Designing a minibinder against excisionase

The binding site on this gammaproteobacterial excisionase (DUF1233) mixes hydrophobic side chains with charged ones and stretches of exposed backbone. A binder must cover the greasy parts without stripping water from polar groups and leaving them unpaired.

Target sequence: MSQVIFNEEWVVESRLTERTGLTEGQIKNYRQKLWVEGVHFKRLTALGQTDNSKGLLWYNYPKINQLVQDA

Starting design, a 92-residue minibinder: SNISFLLYIEVLKVVRKLLKEIKKLGRKPTEAEIERMAEEAFKELKKKFPGKLRELAKKFMSVASSFSSPEMQRIMQSIARRFSNLVAKYLQ

The predicted pose of the binder on its target:
Amino acid sequence: MSQVIFNEEWVVESRLTERTGLTEGQIKNYRQKLWVEGVHFKRLTALGQTDNSKGLLWYNYPKINQLVQDA
Amino acid sequence: SNISFLLYIEVLKVVRKLLKEIKKLGRKPTEAEIERMAEEAFKELKKKFPGKLRELAKKFMSVASSFSSPEMQRIMQSIARRFSNLVAKYLQ
Repeated sequence: MSQVIFNEEWVVESRLTERTGLTEGQIKNYRQKLWVEGVHFKRLTALGQTDNSKGLLWYNYPKINQLVQDA
Repeated sequence: SNISFLLYIEVLKVVRKLLKEIKKLGRKPTEAEIERMAEEAFKELKKKFPGKLRELAKKFMSVASSFSSPEMQRIMQSIARRFSNLVAKYLQ
């Protein structure tokens, strides 16, 4: 059986703060100034919509971590 | 390296601008619009890092390929490809 390697692991903010040590304010600042929607984060409603500003924020932890490693 | 990170940051800024433009259209961009967006990105990045255009093109394609939406990935890759062509022509 092949080993599955995931390039995506979508987490909500509380998990991101736990894994990275970033504060909510730091995450908001990066989301607004550095991270790219559709790459590092996305909004997702309970109905699965991604084009609604009311959706819950999900973060792509591997991509955020890769950005740090590329620094 | 510090310079490699700065180049990546500038690419992210350009991609964020292009993403806003694409969303504002409310439809799939035309080939002419894709070409114009690539030219805009080329002008901006050349102004900031004229000696690093090949590396910027590689980073642009990398970011474009990282979009989770297949449709947005195709659009951004088309822009990044046009950007790469502009770099190749400029450095000839």

The binder's helix 1 lies across target Leu34, Val36 and Leu67, while the end of helix 3 and the following loop meet target Gly38 and Val39. All structures and outcomes here are computed rather than measured, so real binding may differ. Each mutant is made from the running best, initially the starting design, and compared with it.

1. What follows from changing Leu6 to Arg, Lys58 to Arg and Val63 to Leu, when only Val63, in helix 3, so much as grazes the target, at Val39? Predicted affinity increases, and this mutant becomes the running best. Leu63 packs against target Val39, while neither arginine makes a lasting contact. Binder Ile9 loses its packing on target Leu34, and binder Leu12 on target Val36 and His40. Leucine's longer reach plausibly explains the gain, though the edit is not tested alone.

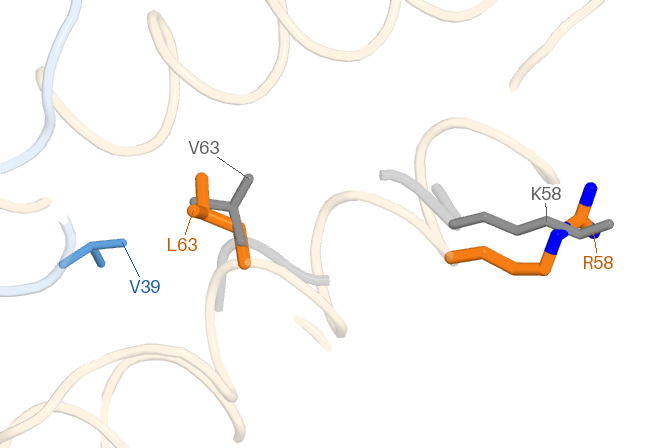
Val63 to Leu and Lys58 to Arg are shown with target Val39, old side chains in gray, new ones in orange and target residues in blue. Only one of the repeated predictions is pictured each time, with dashes for its possible hydrogen bonds; a bond that most other predictions lack is treated as absent in the text.

2. Binder Ser1 brushes target Ala71, and Phe5 in helix 1 covers target Leu67, Asp70 and Ala71; how do Ser1 to Ile and Phe5 to Asn fare? The pair underperforms in silico and is dropped. Ile1 has no steady partner, and Asn5 keeps only target Ala71. A small polar amide probably cannot replace the ring's broad hydrophobic face.

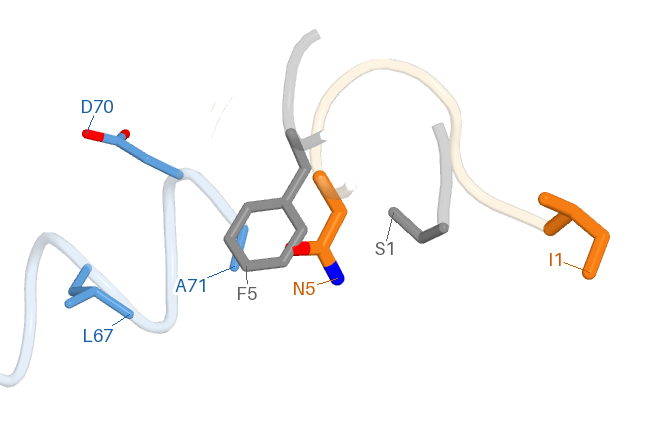
Phe5 to Asn and Ser1 to Ile appear with target Leu67, Asp70 and Ala71.

3. Binder Tyr8 rests on target Leu67, and the loop residue Phe67 on target Val36, Gly38 and Val39. Arg16 in helix 1 hydrogen-bonds to the backbone of target Gln32 and Trp35. What comes of Tyr8 to Val, Arg16 to Gln and Phe67 to Ile? Computed binding goes down sharply, and the edits are discarded. The binder can no longer be placed reliably. All three side chains shrink, so several supports may fail together.

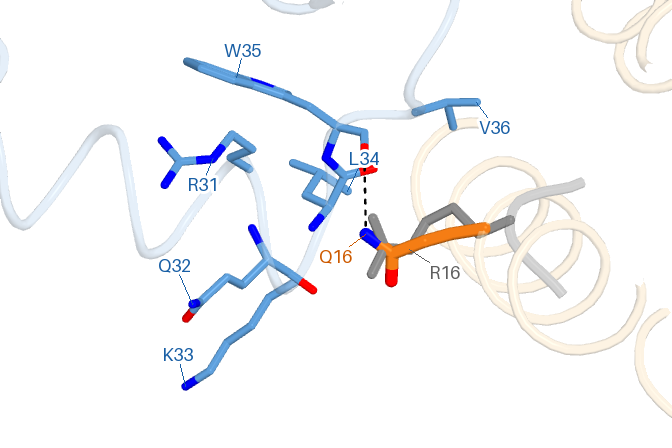
Arg16 to Gln is drawn with target Arg31 through Val36.

4. Ser66 in helix 3 touches target Val39 and hydrogen-bonds to target Lys63, while binder Phe5 and Arg16 sit as just described; what about Phe5 to His, Arg16 to Tyr and Ser66 to Tyr? This set is expected to hurt greatly and is not kept. No trustworthy complex emerges. Tyrosine presumably cannot reproduce arginine's several hydrogen bonds, and may be too bulky at position 66.

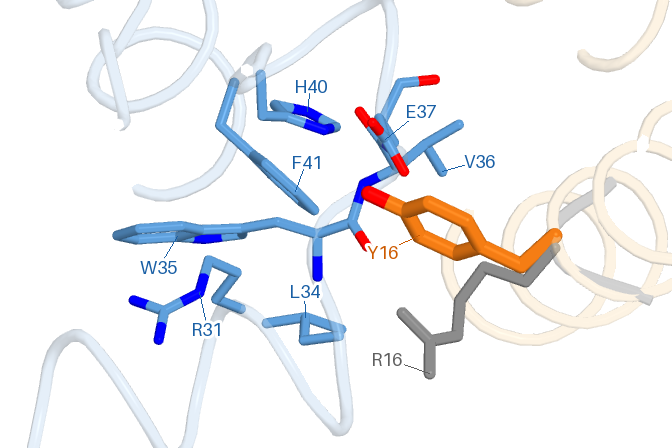
Arg16 to Tyr is overlaid on the earlier design's pose, near target Arg31, Trp35, Val36 and His40.

5. With binder Tyr8 on target Leu67 and binder Ser66 against target Val39 and Lys63, what do Tyr8 to Lys and Ser66 to Ala bring? Computed binding goes up, so both join the running best. Lys8 keeps the packing and adds a salt bridge to target Asp70. Ala66 gives up the hydrogen bond but stays on target Val39, and binder Leu12 regains target Val36. Lysine seems suited to this spot, offering a hydrocarbon stem to the leucine and a charged tip to the aspartate.

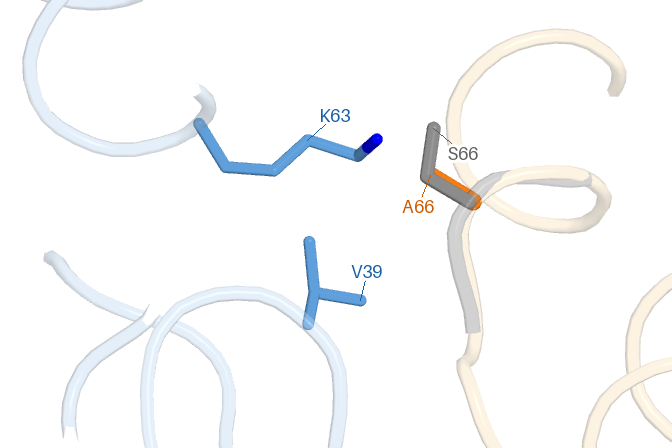
Ser66 to Ala is shown beside target Val39 and Lys63.

6. Ile9 in helix 1 only skims target Leu34, and Glu44 in helix 2 has no steady target contact; do Ile9 to Val and Glu44 to Ile matter? The mutant outperforms the running best in silico and replaces it. Although smaller, Val9 settles against target Leu34. It may simply fit better, but an effect of Ile44 on the binder's own fold is also possible.

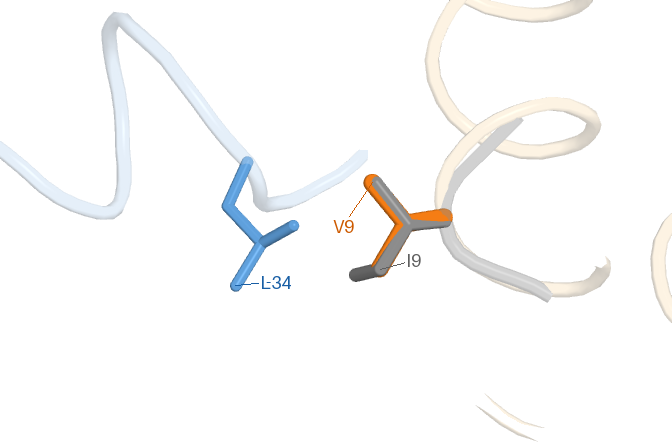
Ile9 to Val appears beside target Leu34.

7. In helix 1, Leu19 leans on target Glu37 and Lys23 forms a salt bridge with it, while binder Ala66 now rests on target Lys63. What happens with Leu19 to Asn, Lys23 to His and Ala66 to Val? Predicted affinity decreases, and the running best stands. Asn19 hydrogen-bonds to the backbone of target Glu37 and Val66 adds target Val39, but His23 loses touch. The missing salt bridge may outweigh the new contacts.

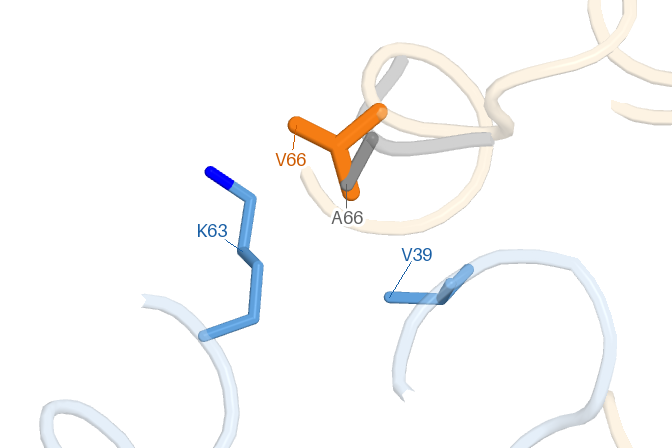
Ala66 to Val is drawn with target Val39 and Lys63.

8. Binder Arg16 now bonds to the backbone of target Arg31, Gln32 and Trp35, and binder Lys23 pairs with target Glu37; how do Arg16 to Met and Lys23 to Leu compare? They underperform severely in silico and are set aside. The bound arrangement becomes uncertain. Neither new side chain carries a charge or donates hydrogen bonds, which suggests that hydrophobic bulk alone is insufficient here.

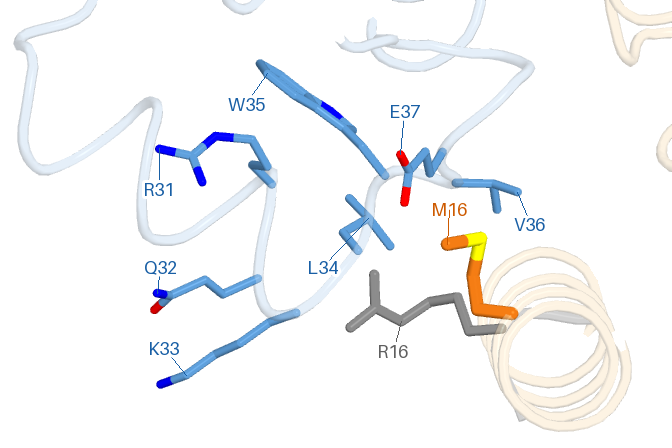
Arg16 to Met is laid onto the earlier design's pose, with target Arg31 through Glu37.

9. What results from Val9 to Ala and Leu63 to Val, whose old side chains meet target Leu34 and Val39, respectively? Computed binding goes down, and neither edit is retained. Both shorter residues scarcely reach their partners. Binder Arg16 also trades its backbone bonds to target Arg31 and Trp35 for one to target Lys33. Looser hydrophobic packing is the likely cost.

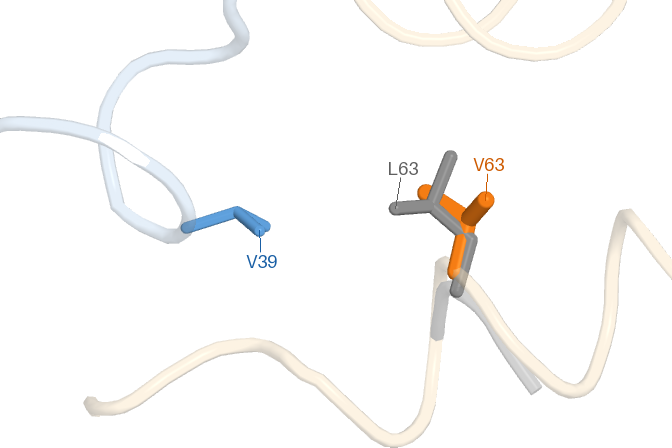
Leu63 to Val is shown next to target Val39.

10. Val15 in helix 1 lightly touches target Val36, and binder Leu63 sits on target Val39; where do Val15 to Arg and Leu63 to Ile lead? Predicted affinity decreases steeply, leaving the running best unchanged. There is no dependable pose to inspect. Arginine may crowd a charge against hydrophobic surface, or isoleucine's branching near the backbone may fit poorly.

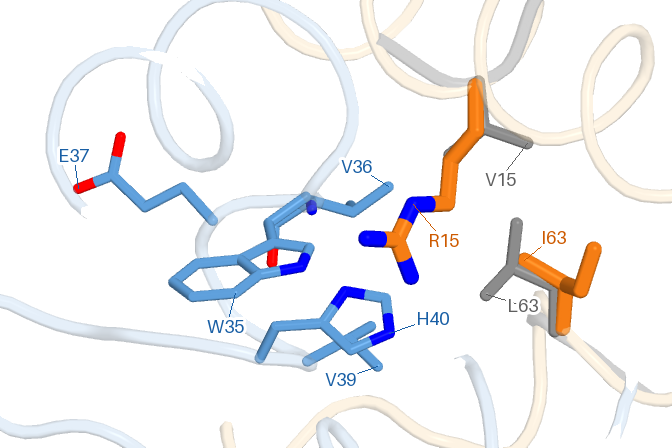
Val15 to Arg and Leu63 to Ile are overlaid on the earlier design's pose, near target Val36, Glu37 and Val39.

11. Binder Arg16 holds the target backbone, while binder Leu63 and Phe67 share target Val39; what is the effect of Arg16 to Phe, Leu63 to Tyr and Phe67 to Val? The combination is expected to hurt badly and is abandoned. Its placement on the target is unresolved. A phenyl ring cannot donate arginine's hydrogen bonds, although reshaping the packing around target Val39 could matter as much.

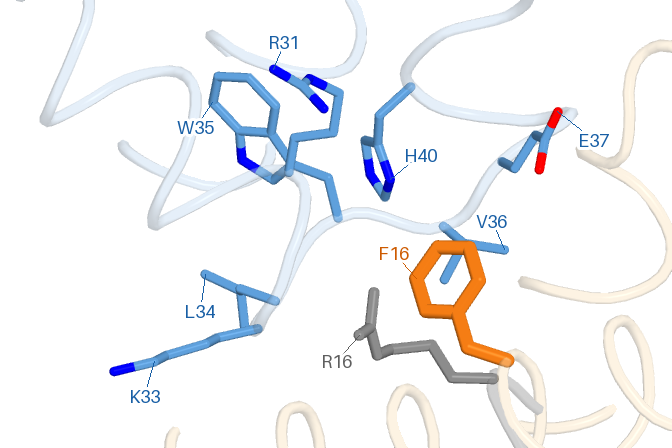
Arg16 to Phe is superimposed on the earlier design's pose, near target Arg31, Lys33, Trp35 and Val36.

12. Binder Ser4 has no steady partner, Lys8 engages target Leu67 and Asp70, and Leu63 meets target Val39; how do Ser4 to Ala, Lys8 to Tyr and Leu63 to Val turn out? This mutant underperforms in silico and goes no further. Tyr8 retains the packing without the salt bridge, and Val63 hardly reaches target Val39. These two reversions support the earlier readings, without separating their contributions.

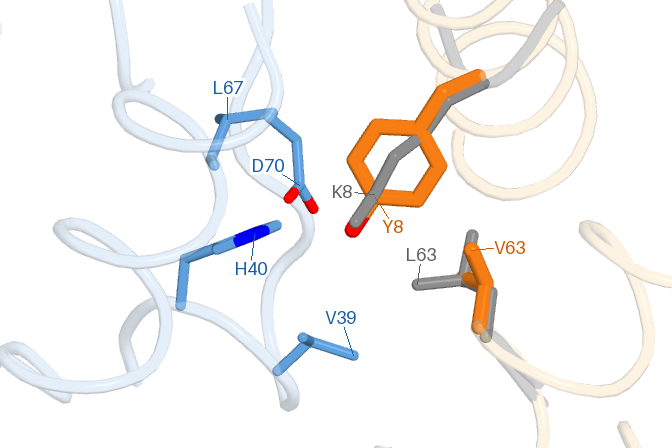
Lys8 to Tyr and Leu63 to Val appear with target Val39, His40, Leu67 and Asp70.

13. Binder Phe5 and Lys8 both contact target Leu67 and Asp70, and binder Val9 contacts target Leu34; what follows Phe5 to His, Lys8 to Glu and Val9 to Arg? Computed binding goes down by a wide margin, so none is adopted. His5 touches only target Ala71, and Arg9 still lies on target Leu34. Glu8 stays on target Leu67 but puts a negative charge near target Asp70. Repulsion probably compounds the lost aromatic packing.

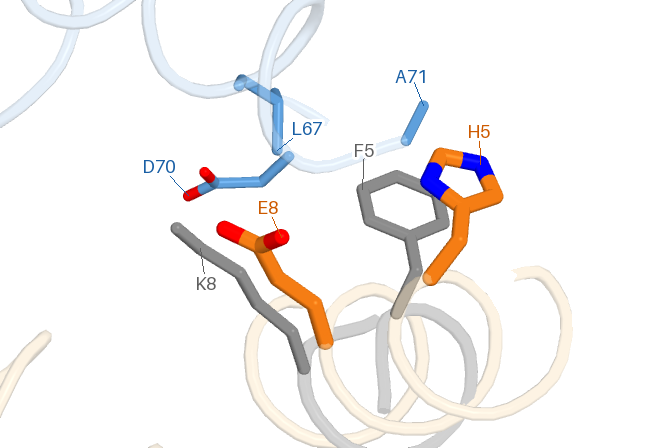
Phe5 to His and Lys8 to Glu are drawn with target Leu67, Asp70 and Ala71.

14. Leu12 in helix 1 spans target Leu34, Val36 and Leu67, and binder Phe67 covers target Val36, Gly38 and Val39; what about Leu12 to Gln and Phe67 to Ser? A large decrease in predicted affinity rules the pair out. No convincing bound structure remains. Both edits put polar groups against hydrophobic surface, which likely undermines the center of the interface.

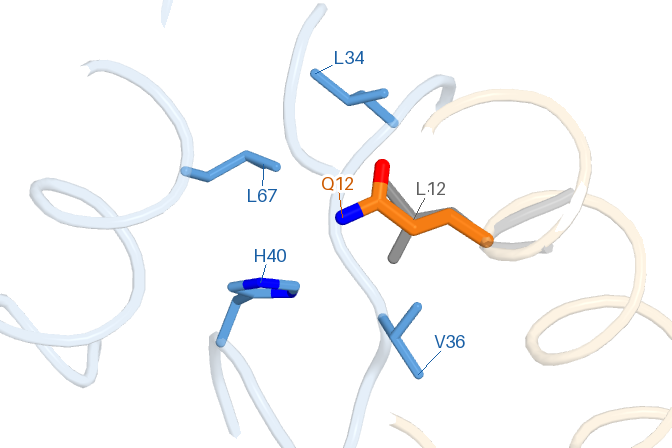
Leu12 to Gln is laid onto the earlier design's pose, with target Leu34, Val36, His40 and Leu67.

15. Binder Asn2 grazes target Asp70, with which binder Lys8 forms its salt bridge; how does the design respond to Asn2 to Thr and Lys8 to Arg? It underperforms heavily in silico, and the running best stays. Thr2 makes no lasting contact, while Arg8 preserves both the salt bridge and the packing on target Leu67. The contacts do not explain so large a loss.

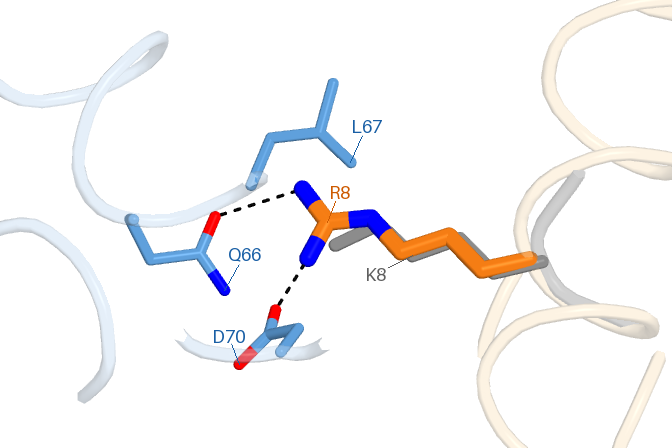
Lys8 to Arg is shown with target Gln66, Leu67 and Asp70.

16. Lys28, in a binder loop, makes no steady target contact, and binder Ala66 rests on target Lys63; what do Lys28 to Pro and Ala66 to Gly do? Computed binding is about level, and the edits are not carried forward. Pro28 likewise lacks a partner, and Gly66 only brushes target Gly38, Val39 and Lys63. The alanine methyl apparently contributes little.

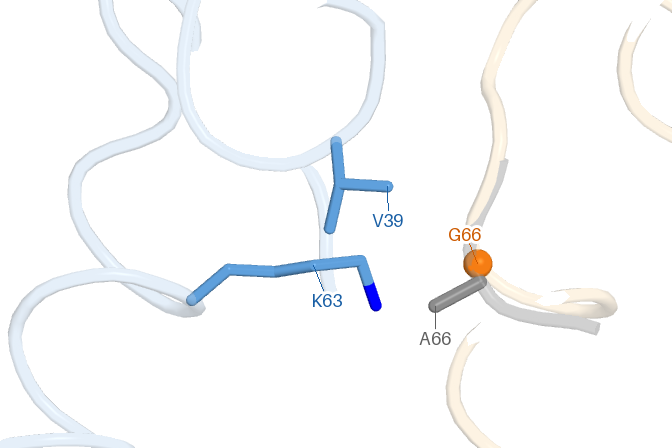
Ala66 to Gly appears with target Val39 and Lys63.

17. Binder Leu19 leans on target Glu37, and Ser68 in the binder's loop hydrogen-bonds to target Gly38; what comes of Leu19 to Val and Ser68 to Glu? Predicted affinity is essentially unchanged, so the running best remains. Glu68 keeps the backbone-to-backbone bond, loses serine's side-chain bond, packs against target Trp10 and forms a salt bridge with target Lys42. Val19 only skims target Val36 and Glu37. Gains and losses may cancel.

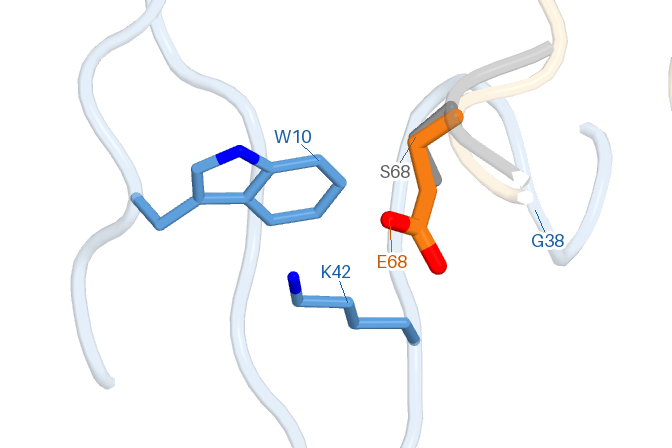
Ser68 to Glu is drawn with target Trp10, Gly38 and Lys42.

The best design overall is mutant 6, which far outperforms the start in silico and has a confidently predicted interface. It carries Leu6 to Arg, Tyr8 to Lys, Ile9 to Val, Glu44 to Ile, Lys58 to Arg, Val63 to Leu and Ser66 to Ala.

Final sequence: SNISFRLKVEVLKVVRKLLKEIKKLGRKPTEAEIERMAEEAFKILKKKFPGKLRELARKFMSLASAFSSPEMQRIMQSIARRFSNLVAKYLQ

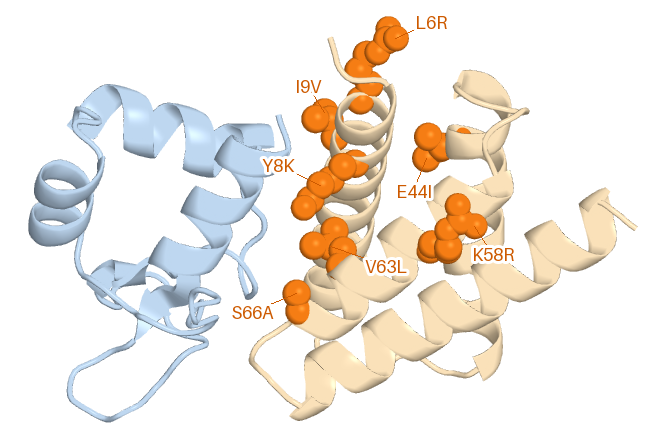
The final complex is shown with the target in pale blue, the binder in pale orange and side chains that differ from the start as orange spheres.

Because every mutant combines edits, the preferences of single positions are inferences. The predictions favor a binder with well-fitted hydrophobic side chains: Phe5 over target Leu67 and Ala71, Val9 and Leu12 around target Leu34, and Leu63 and Phe67 on target Val39. Around these they favor specific polar partners, with Arg16 donating hydrogen bonds to the target backbone, Lys8 pairing with target Asp70, Lys23 with target Glu37, and the backbone of position 68 with target Gly38. Position 66 appears to accept alanine or glycine, and position 68 serine or glutamate. The predictions argue against replacing Arg16, putting polar residues at the hydrophobic positions, shortening Leu63, placing an acid beside target Asp70, or assuming that arginine can stand in for Lys8.